# Replacements in a minibinder against a YchJ-like NTF2-like domain

The target is a YchJ-like middle NTF2-like domain-containing protein from Actinomycetes.

Target sequence: MTVEEPATAEALMRSRFRAFRDGDAAWLLRTWHPTTAPESLDLTGGPDWRGLQIVDTEAGGPDDTTGIVEFRATYRQSDGGIGVQHERSRFVREDGRWFYVDGDVT

Starting binder sequence: MRVSVEIDLREFGDDEPPVVSALESGVVRRRGRTVTYGQLAGRLAWSGAKVVAVEPTDDPYRIRITLEVANPRNAERIARRVVADLLRQ

A model of the two together, with the target as the first chain:
Amino acid sequence: MTVEEPATAEALMRSRFRAFRDGDAAWLLRTWHPTTAPESLDLTGGPDWRGLQIVDTEAGGPDDTTGIVEFRATYRQSDGGIGVQHERSRFVREDGRWFYVDGDVT
Amino acid sequence: MRVSVEIDLREFGDDEPPVVSALESGVVRRRGRTVTYGQLAGRLAWSGAKVVAVEPTDDPYRIRITLEVANPRNAERIARRVVADLLRQ
């Protein structure tokens, strides 16, 4: 493996934010739980993701097998303003790897 | 699984009718803003939804969004929230 596996749900979330920002669909699909994963992702023309704030976590630590990460991801709107995506995301660890399952957008 | 969602843009305030194009340019216009297909698709991708189509309807203020999703139970609410957030100033 050329990239270290995230050790916590939060670390995975941060890596997925970078993947969304950088258009790395392969990393996103690889870290998506098979039961919820889309068949493909097209990230071209997507939002200009600017920042990530972790609001809260519930479990998701190195010794856990489930975790919740609540975050706010900011992006630049077309008028120059800042938009925010706020989500409470669920994660599971299977065979030593963390996977994103789904989340509630608020 | 494909799910179609109709969104009434008037629920986000009085505004001009949308400029809708399938897949390649502006999706929704409000207060001089254009939500691009890519922005909509990128936001929905966080929830595992793929935007298949965005189409006008017989009502100039309503659009139809067709999504490919693994789990359709929340598709309508998520699509509405994403559109609302992208249109907000």

Every structure and every effect on binding described here is predicted by computation, not measured.

## 1. P18V/Q39E/Y61F

P18V/Q39E/Y61F makes the design more likely to bind, by the model, and this variant becomes the parent. In the binder's first helix, Gln39 only grazes the target's Gly45–Pro47 loop, whereas Glu39 lies against target Tyr75 and hydrogen-bonds to it. Binder loop positions 18 and 61 make no lasting target contact before or after. A carboxylate suits a tyrosine hydroxyl, so Glu39 is a plausible contributor, though its effect is not isolated.

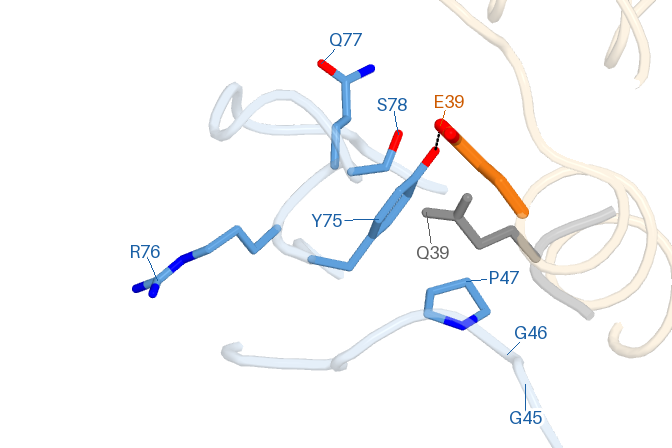
Q39E near target Gly45, Pro47 and Tyr75, with the old side chain gray, the new one orange and target residues blue. The close-ups each come from a single predicted structure, whose polar contacts are dashed; only those that persist from model to model count as bonds in the text.

## 2. V28I/W46L

With V28I/W46L, the modelled likelihood of binding rises, and both replacements carry forward. Trp46, in the first helix, fills a largely hydrophobic target pocket made of Met13, Phe17, Phe20, Trp49, Phe71, Ala73 and Gln85. The smaller leucine reaches only Phe20, Trp49, Phe71 and Gln85, while binder strand position 28 stays off the interface.

Binder Glu39 gains a main-chain hydrogen bond with target Gly45, and binder Arg43 settles against target Pro47 and Trp49. A better-seated helix may therefore offset the emptier pocket.

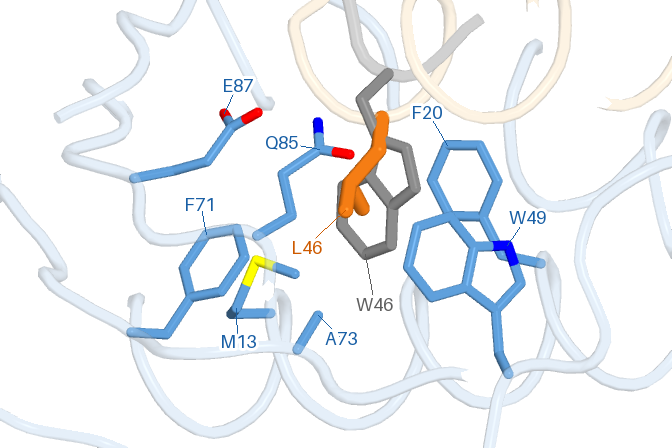
W46L among target Met13, Phe20, Trp49, Phe71 and Gln85.

## 3. E39S/L46F/A70P

The E39S/L46F/A70P variant is far less likely to bind, by the model, so the parent stays. In the parent, Glu39 bonds to target Gly45, Leu46 occupies the pocket, and loop residue Ala70 rests on target Thr36. The variant cannot be placed reliably, which leaves no new contacts to read. Phenylalanine could fit the pocket differently, or proline could distort the loop.

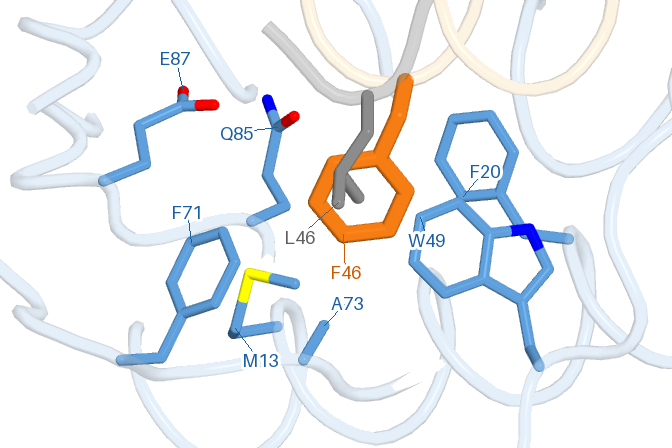
L46F with target Phe20, Trp49 and Phe71 around it.

## 4. I28V/E39D

I28V/E39D sharply lowers the predicted chance of binding and is dropped. No dependable docking emerges. Binder Ile28 lies outside the parent's interface, and Glu39 holds target Gly45 through its backbone, which aspartate could also do. Each side chain loses just one carbon, and the contacts do not explain so large a change.

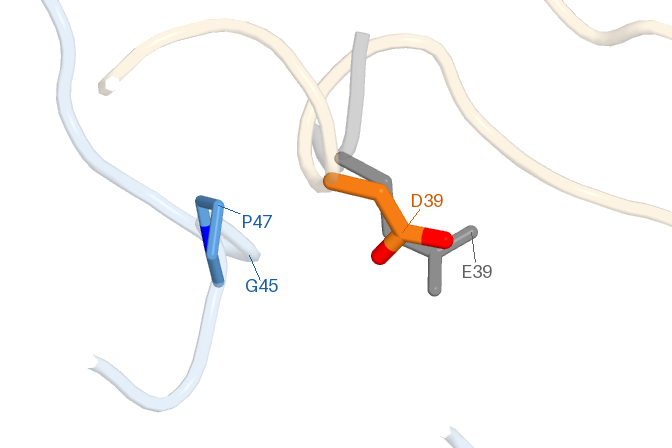
E39D laid onto the parent's pose beside target Gly45 and Pro47.

## 5. G42L/A45I/R81P

By the model, G42L/A45I/R81P is much less likely to bind than the parent, which is kept. Binder Gly42 brushes target Pro47 and Trp49, and binder Ala45 meets target Phe20, so this face of the first helix may lack room for larger groups. In the second helix, Arg81 holds target Val105 and Thr106; proline removes that side chain and tends to break helices. The variant's placement is too uncertain to confirm either idea.

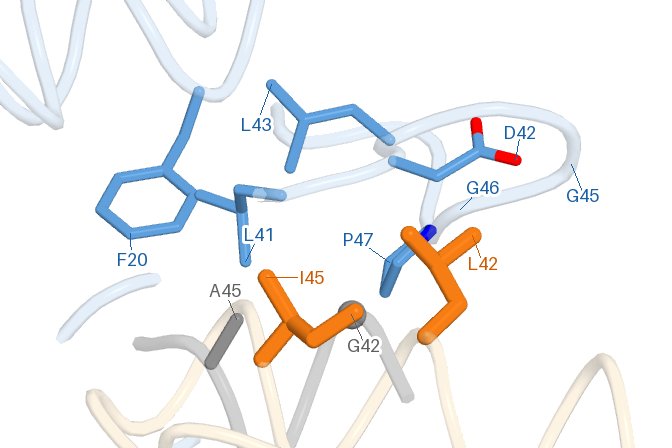
A45I and G42L overlaid on the parent's pose near target Phe20, Leu43 and Pro47.

## 6. R43V/L46Y

Predicted binding becomes far less likely with R43V/L46Y, and neither replacement is kept. Arg43, in the binder's first helix, runs along target Pro47, Trp49, Tyr75 and Gln85 and hydrogen-bonds to the last two. Valine keeps the packing but makes none of those bonds.

Binder Tyr46 reaches more of the pocket than leucine, yet the binder shifts and its Ser47 loses hydrogen bonds to target Gln85 and Glu87. Extra packing apparently does not make up for the lost polar network.

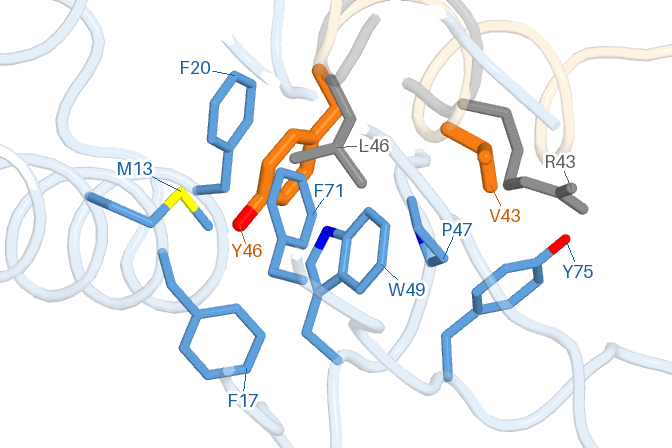
L46Y and R43V against target Phe17, Phe20, Pro47, Trp49 and Tyr75.

## 7. R43L/A70Q/D85I

R43L/A70Q/D85I leaves the design much less likely to bind in the model, and the parent stands. Binder Leu43 still touches target Pro47, Trp49 and Tyr75 and keeps a backbone bond to Gln85, but arginine's side-chain hydrogen bonds are gone. Binder Gln70 finds target Val101 and Asp102, while Ile85 gives up a faint contact with target Val84. Binder Ser47 and Gly48 also lose their backbone bonds to target Tyr100. Arginine's polar tip again looks important, although other replacements accompany its loss.

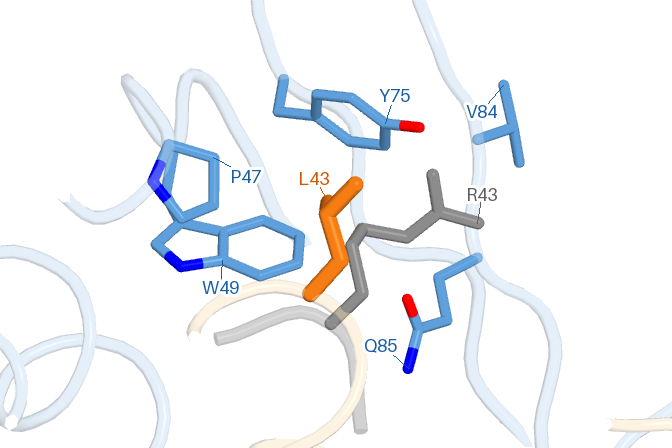
R43L beside target Pro47, Trp49, Tyr75 and Gln85.

## 8. G42Y/E68H/A70R

The model gives G42Y/E68H/A70R a far lower chance of binding, so it is set aside. Tyrosine puts a large ring where binder Gly42 skims target Pro47 and Trp49. The other replacements alter binder Glu68, on a strand against target Pro38, and Ala70, against target Thr36. Crowding is a reasonable guess, but there is no trustworthy complex in which to check it.

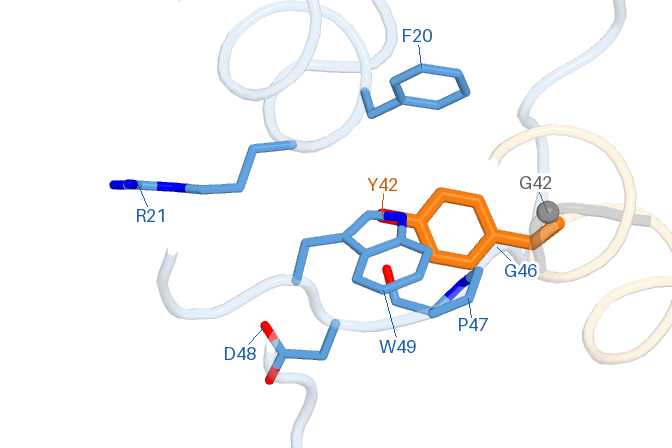
G42Y superposed on the parent's pose near target Phe20, Pro47 and Trp49.

## 9. R43N/A70Q/R81V

For R43N/A70Q/R81V, binding is much less likely by the model, and the parent is unchanged. The variant finds no well-defined position. Asparagine is polar but probably too short to bridge target Tyr75 and Gln85 as binder Arg43 does. Valine cannot reproduce binder Arg81's hydrogen bond to the target Thr106 backbone, and glutamine enlarges the residue facing target Thr36.

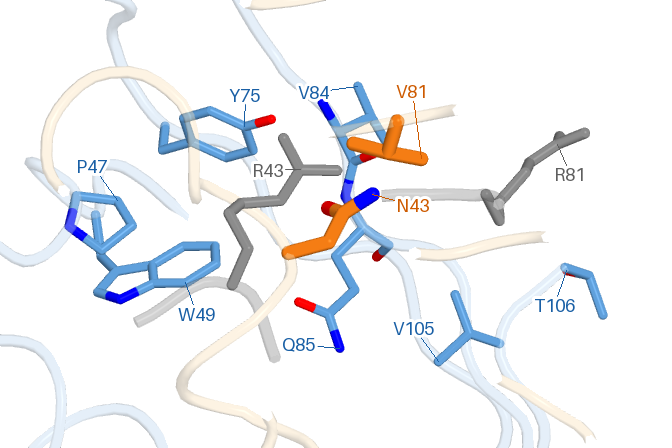
R43N and R81V with target Tyr75, Gln85, Val105 and Thr106.

## 10. E39S/G42R/L46F

E39S/G42R/L46F brings a steep fall in the computed likelihood of binding and is discarded. All three sites lie in the first helix, where the parent meets the target's Gly45–Pro47 loop and the pocket. The new arrangement is unresolved, but a long, charged arginine in place of glycine could keep the helix from approaching closely.

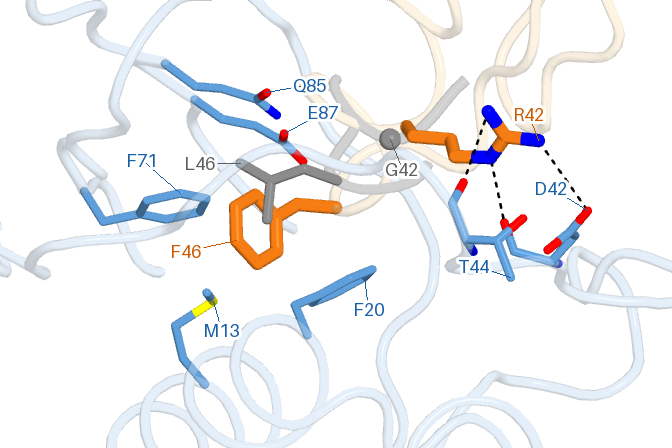
L46F and G42R near target Phe20, Asp42, Thr44 and Phe71.

## 11. E39D/R77P/R81E

Compared with the parent, E39D/R77P/R81E is far less likely to bind, by the model, and is not carried forward. Binder Asp39 now lies against target Gln77 and Ser78, hydrogen-bonding to the serine's side chain and backbone.

In the parent's second helix, Arg77 forms a salt bridge with target Asp104 and bonds to the Val105 backbone, while Arg81 holds target Thr106. Neither Pro77 nor Glu81 keeps a stable contact, and the binder moves. Losing positive charge beside this acidic end of the target plausibly outweighs the new bonds.

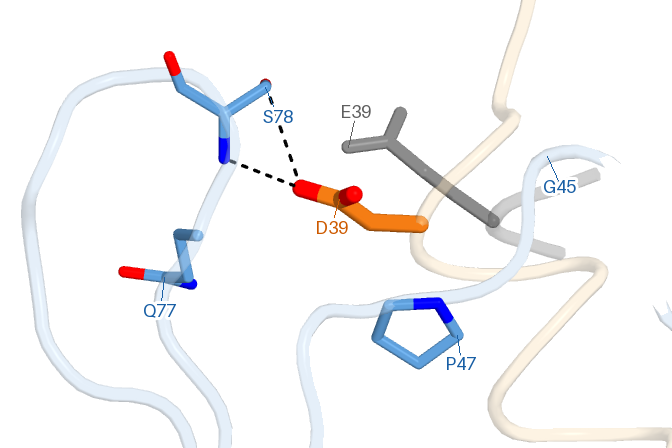
E39D with target Gly45, Pro47, Gln77 and Ser78.

## 12. K50Y/A70E/R77K

K50Y/A70E/R77K makes modelled binding much less likely, so the parent remains. On a binder strand, Lys50 touches target Pro38 and hydrogen-bonds to Ser40, a geometry that a rigid tyrosine may not match. Binder Glu70 adds charge at the site facing target Thr36, and Lys77 keeps arginine's charge with less hydrogen-bonding capacity. Without a reliable bound structure, these possibilities stay open.

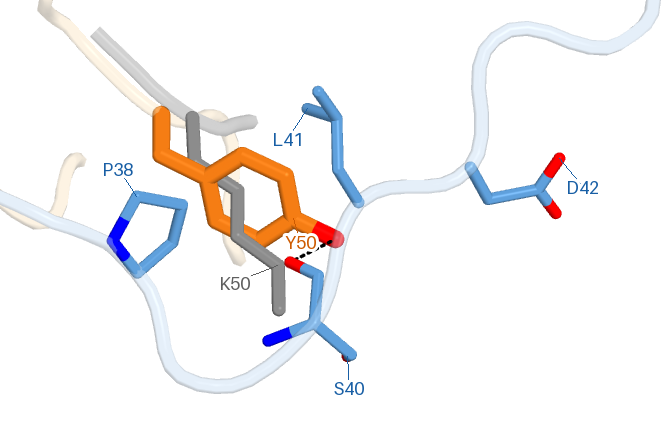
K50Y next to target Pro38, Ser40, Leu41 and Asp42.

## 13. V18P/E39M

The V18P/E39M variant is about as likely to bind as the parent, by the model, and does not displace it. Binder Met39 preserves the main-chain bond with target Gly45 and adds packing against Pro47 and Tyr75. The restored binder Pro18 stays off the interface, and binder Arg33 gains a salt bridge to target Asp79. A negative charge at binder position 39 thus seems dispensable in this arrangement.

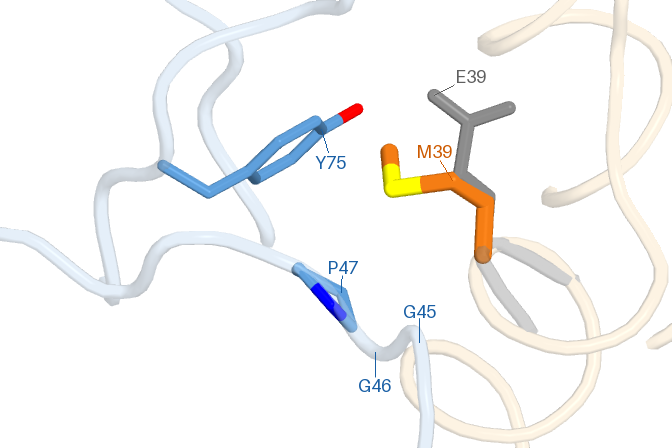
E39M alongside target Gly45, Gly46, Pro47 and Tyr75.

## 14. G42S/S47P

With G42S/S47P, the predicted chance of binding drops a long way, and the parent is retained. Binder Ser47, in the first helix, hydrogen-bonds to target Gln85 and Glu87 and, through its backbone, to Tyr100. Proline removes the hydroxyl and constrains that backbone, while even serine adds bulk at binder position 42. Either could explain why no convincing complex appears.

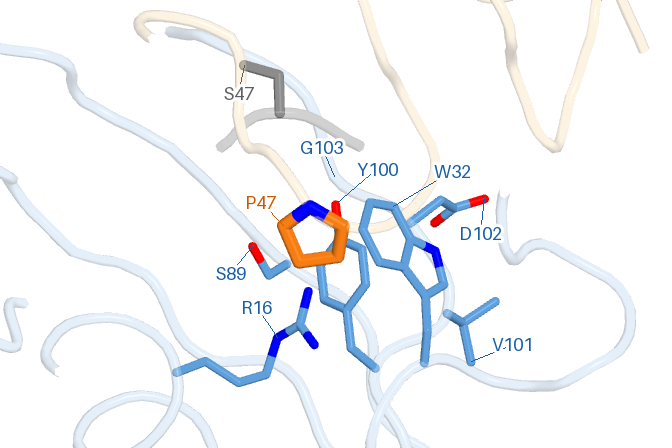
S47P laid onto the parent's pose near target Arg16, Trp32 and Tyr100.

## 15. R43Q/L46F

The model finds R43Q/L46F far less likely to bind, and it is left behind. Binder Gln43 keeps the hydrogen bond to target Tyr75 and still touches Pro47, but loses Trp49 and Gln85. Binder Phe46 extends to target Met13, Phe17 and Ala73, yet it too lets go of Gln85. The backbone bonds from binder Ser47 and Gly48 to target Tyr100 disappear. As in variant 6, fuller packing does not appear to compensate for missing hydrogen bonds.

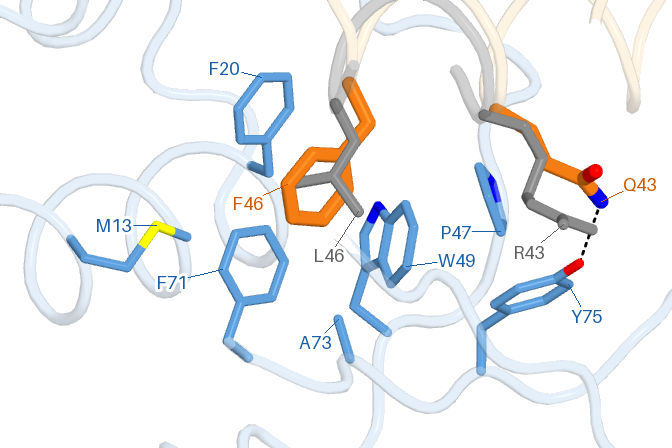
L46F and R43Q among target Phe20, Pro47, Trp49, Phe71 and Tyr75.

## 16. Y37R/E39D/L46W

Y37R/E39D/L46W is more likely to bind, by the model, and becomes the parent. Binder Trp46 refills the pocket out to target Met13, Phe17 and Ala73 and makes a backbone bond to Tyr100. Binder Asp39 trades the bond with target Gly45 for packing at Gln77 and hydrogen bonds to Ser78. Binder Arg33, Thr34 and Thr36 also engage the target's Ser78–Asp79 loop, while Arg37 has no persistent target partner.

Aspartate also appears in variants 4 and 11, which fare poorly, and variant 2 improves while losing tryptophan. The gain therefore probably depends on the combination.

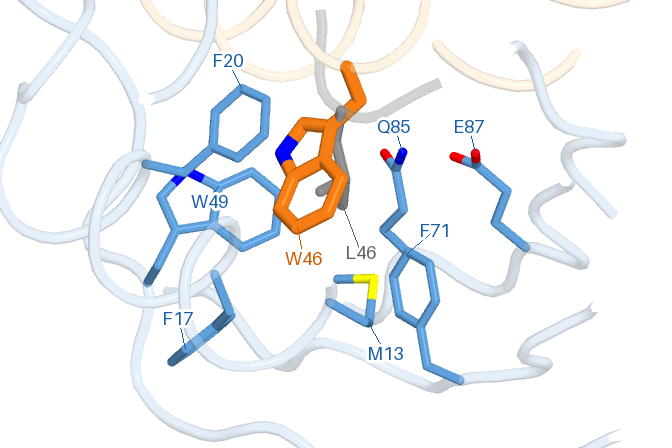
L46W surrounded by target Met13, Phe17, Phe20, Trp49 and Phe71.

## The final design and what the target wants

Variant 16 is the best overall, with a confidently predicted interface, and the model makes it far more likely to bind than the starting design. Its net replacements are P18V/V28I/Y37R/Q39D/Y61F.

Final binder sequence: MRVSVEIDLREFGDDEPVVVSALESGVIRRRGRTVTRGDLAGRLAWSGAKVVAVEPTDDPFRIRITLEVANPRNAERIARRVVADLLRQ

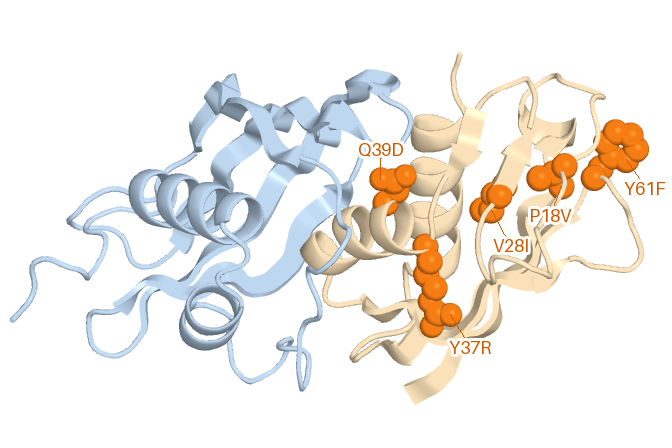
The whole final complex, with the target pale blue, the binder pale orange and the side chains that differ from the start as orange spheres.

The predictions favor a binder helix that combines a hydrophobic anchor with surrounding hydrogen bonds, although no replacement is tested alone. At binder position 46, tryptophan or leucine suits the pocket around target Phe20, Trp49 and Phe71; every variant with phenylalanine or tyrosine there does much worse. Position 43 favors arginine, which can lie along target Trp49 and bond to both Tyr75 and Gln85. Position 39 is more permissive: glutamate and methionine serve beside the target's Gly45 loop, and aspartate beside Ser78 in the final combination.

Around that core, the predictions favor keeping binder Gly42 and Ala45 small and retaining the hydrogen-bonding Ser47 and Lys50. They also favor arginines at binder positions 33, 77 and 81, facing target Asp79, Asp104 and Thr106 respectively. They argue against added bulk at binder positions 42, 45 and 70, a shorter side chain at 43, and proline at the contact positions of either helix.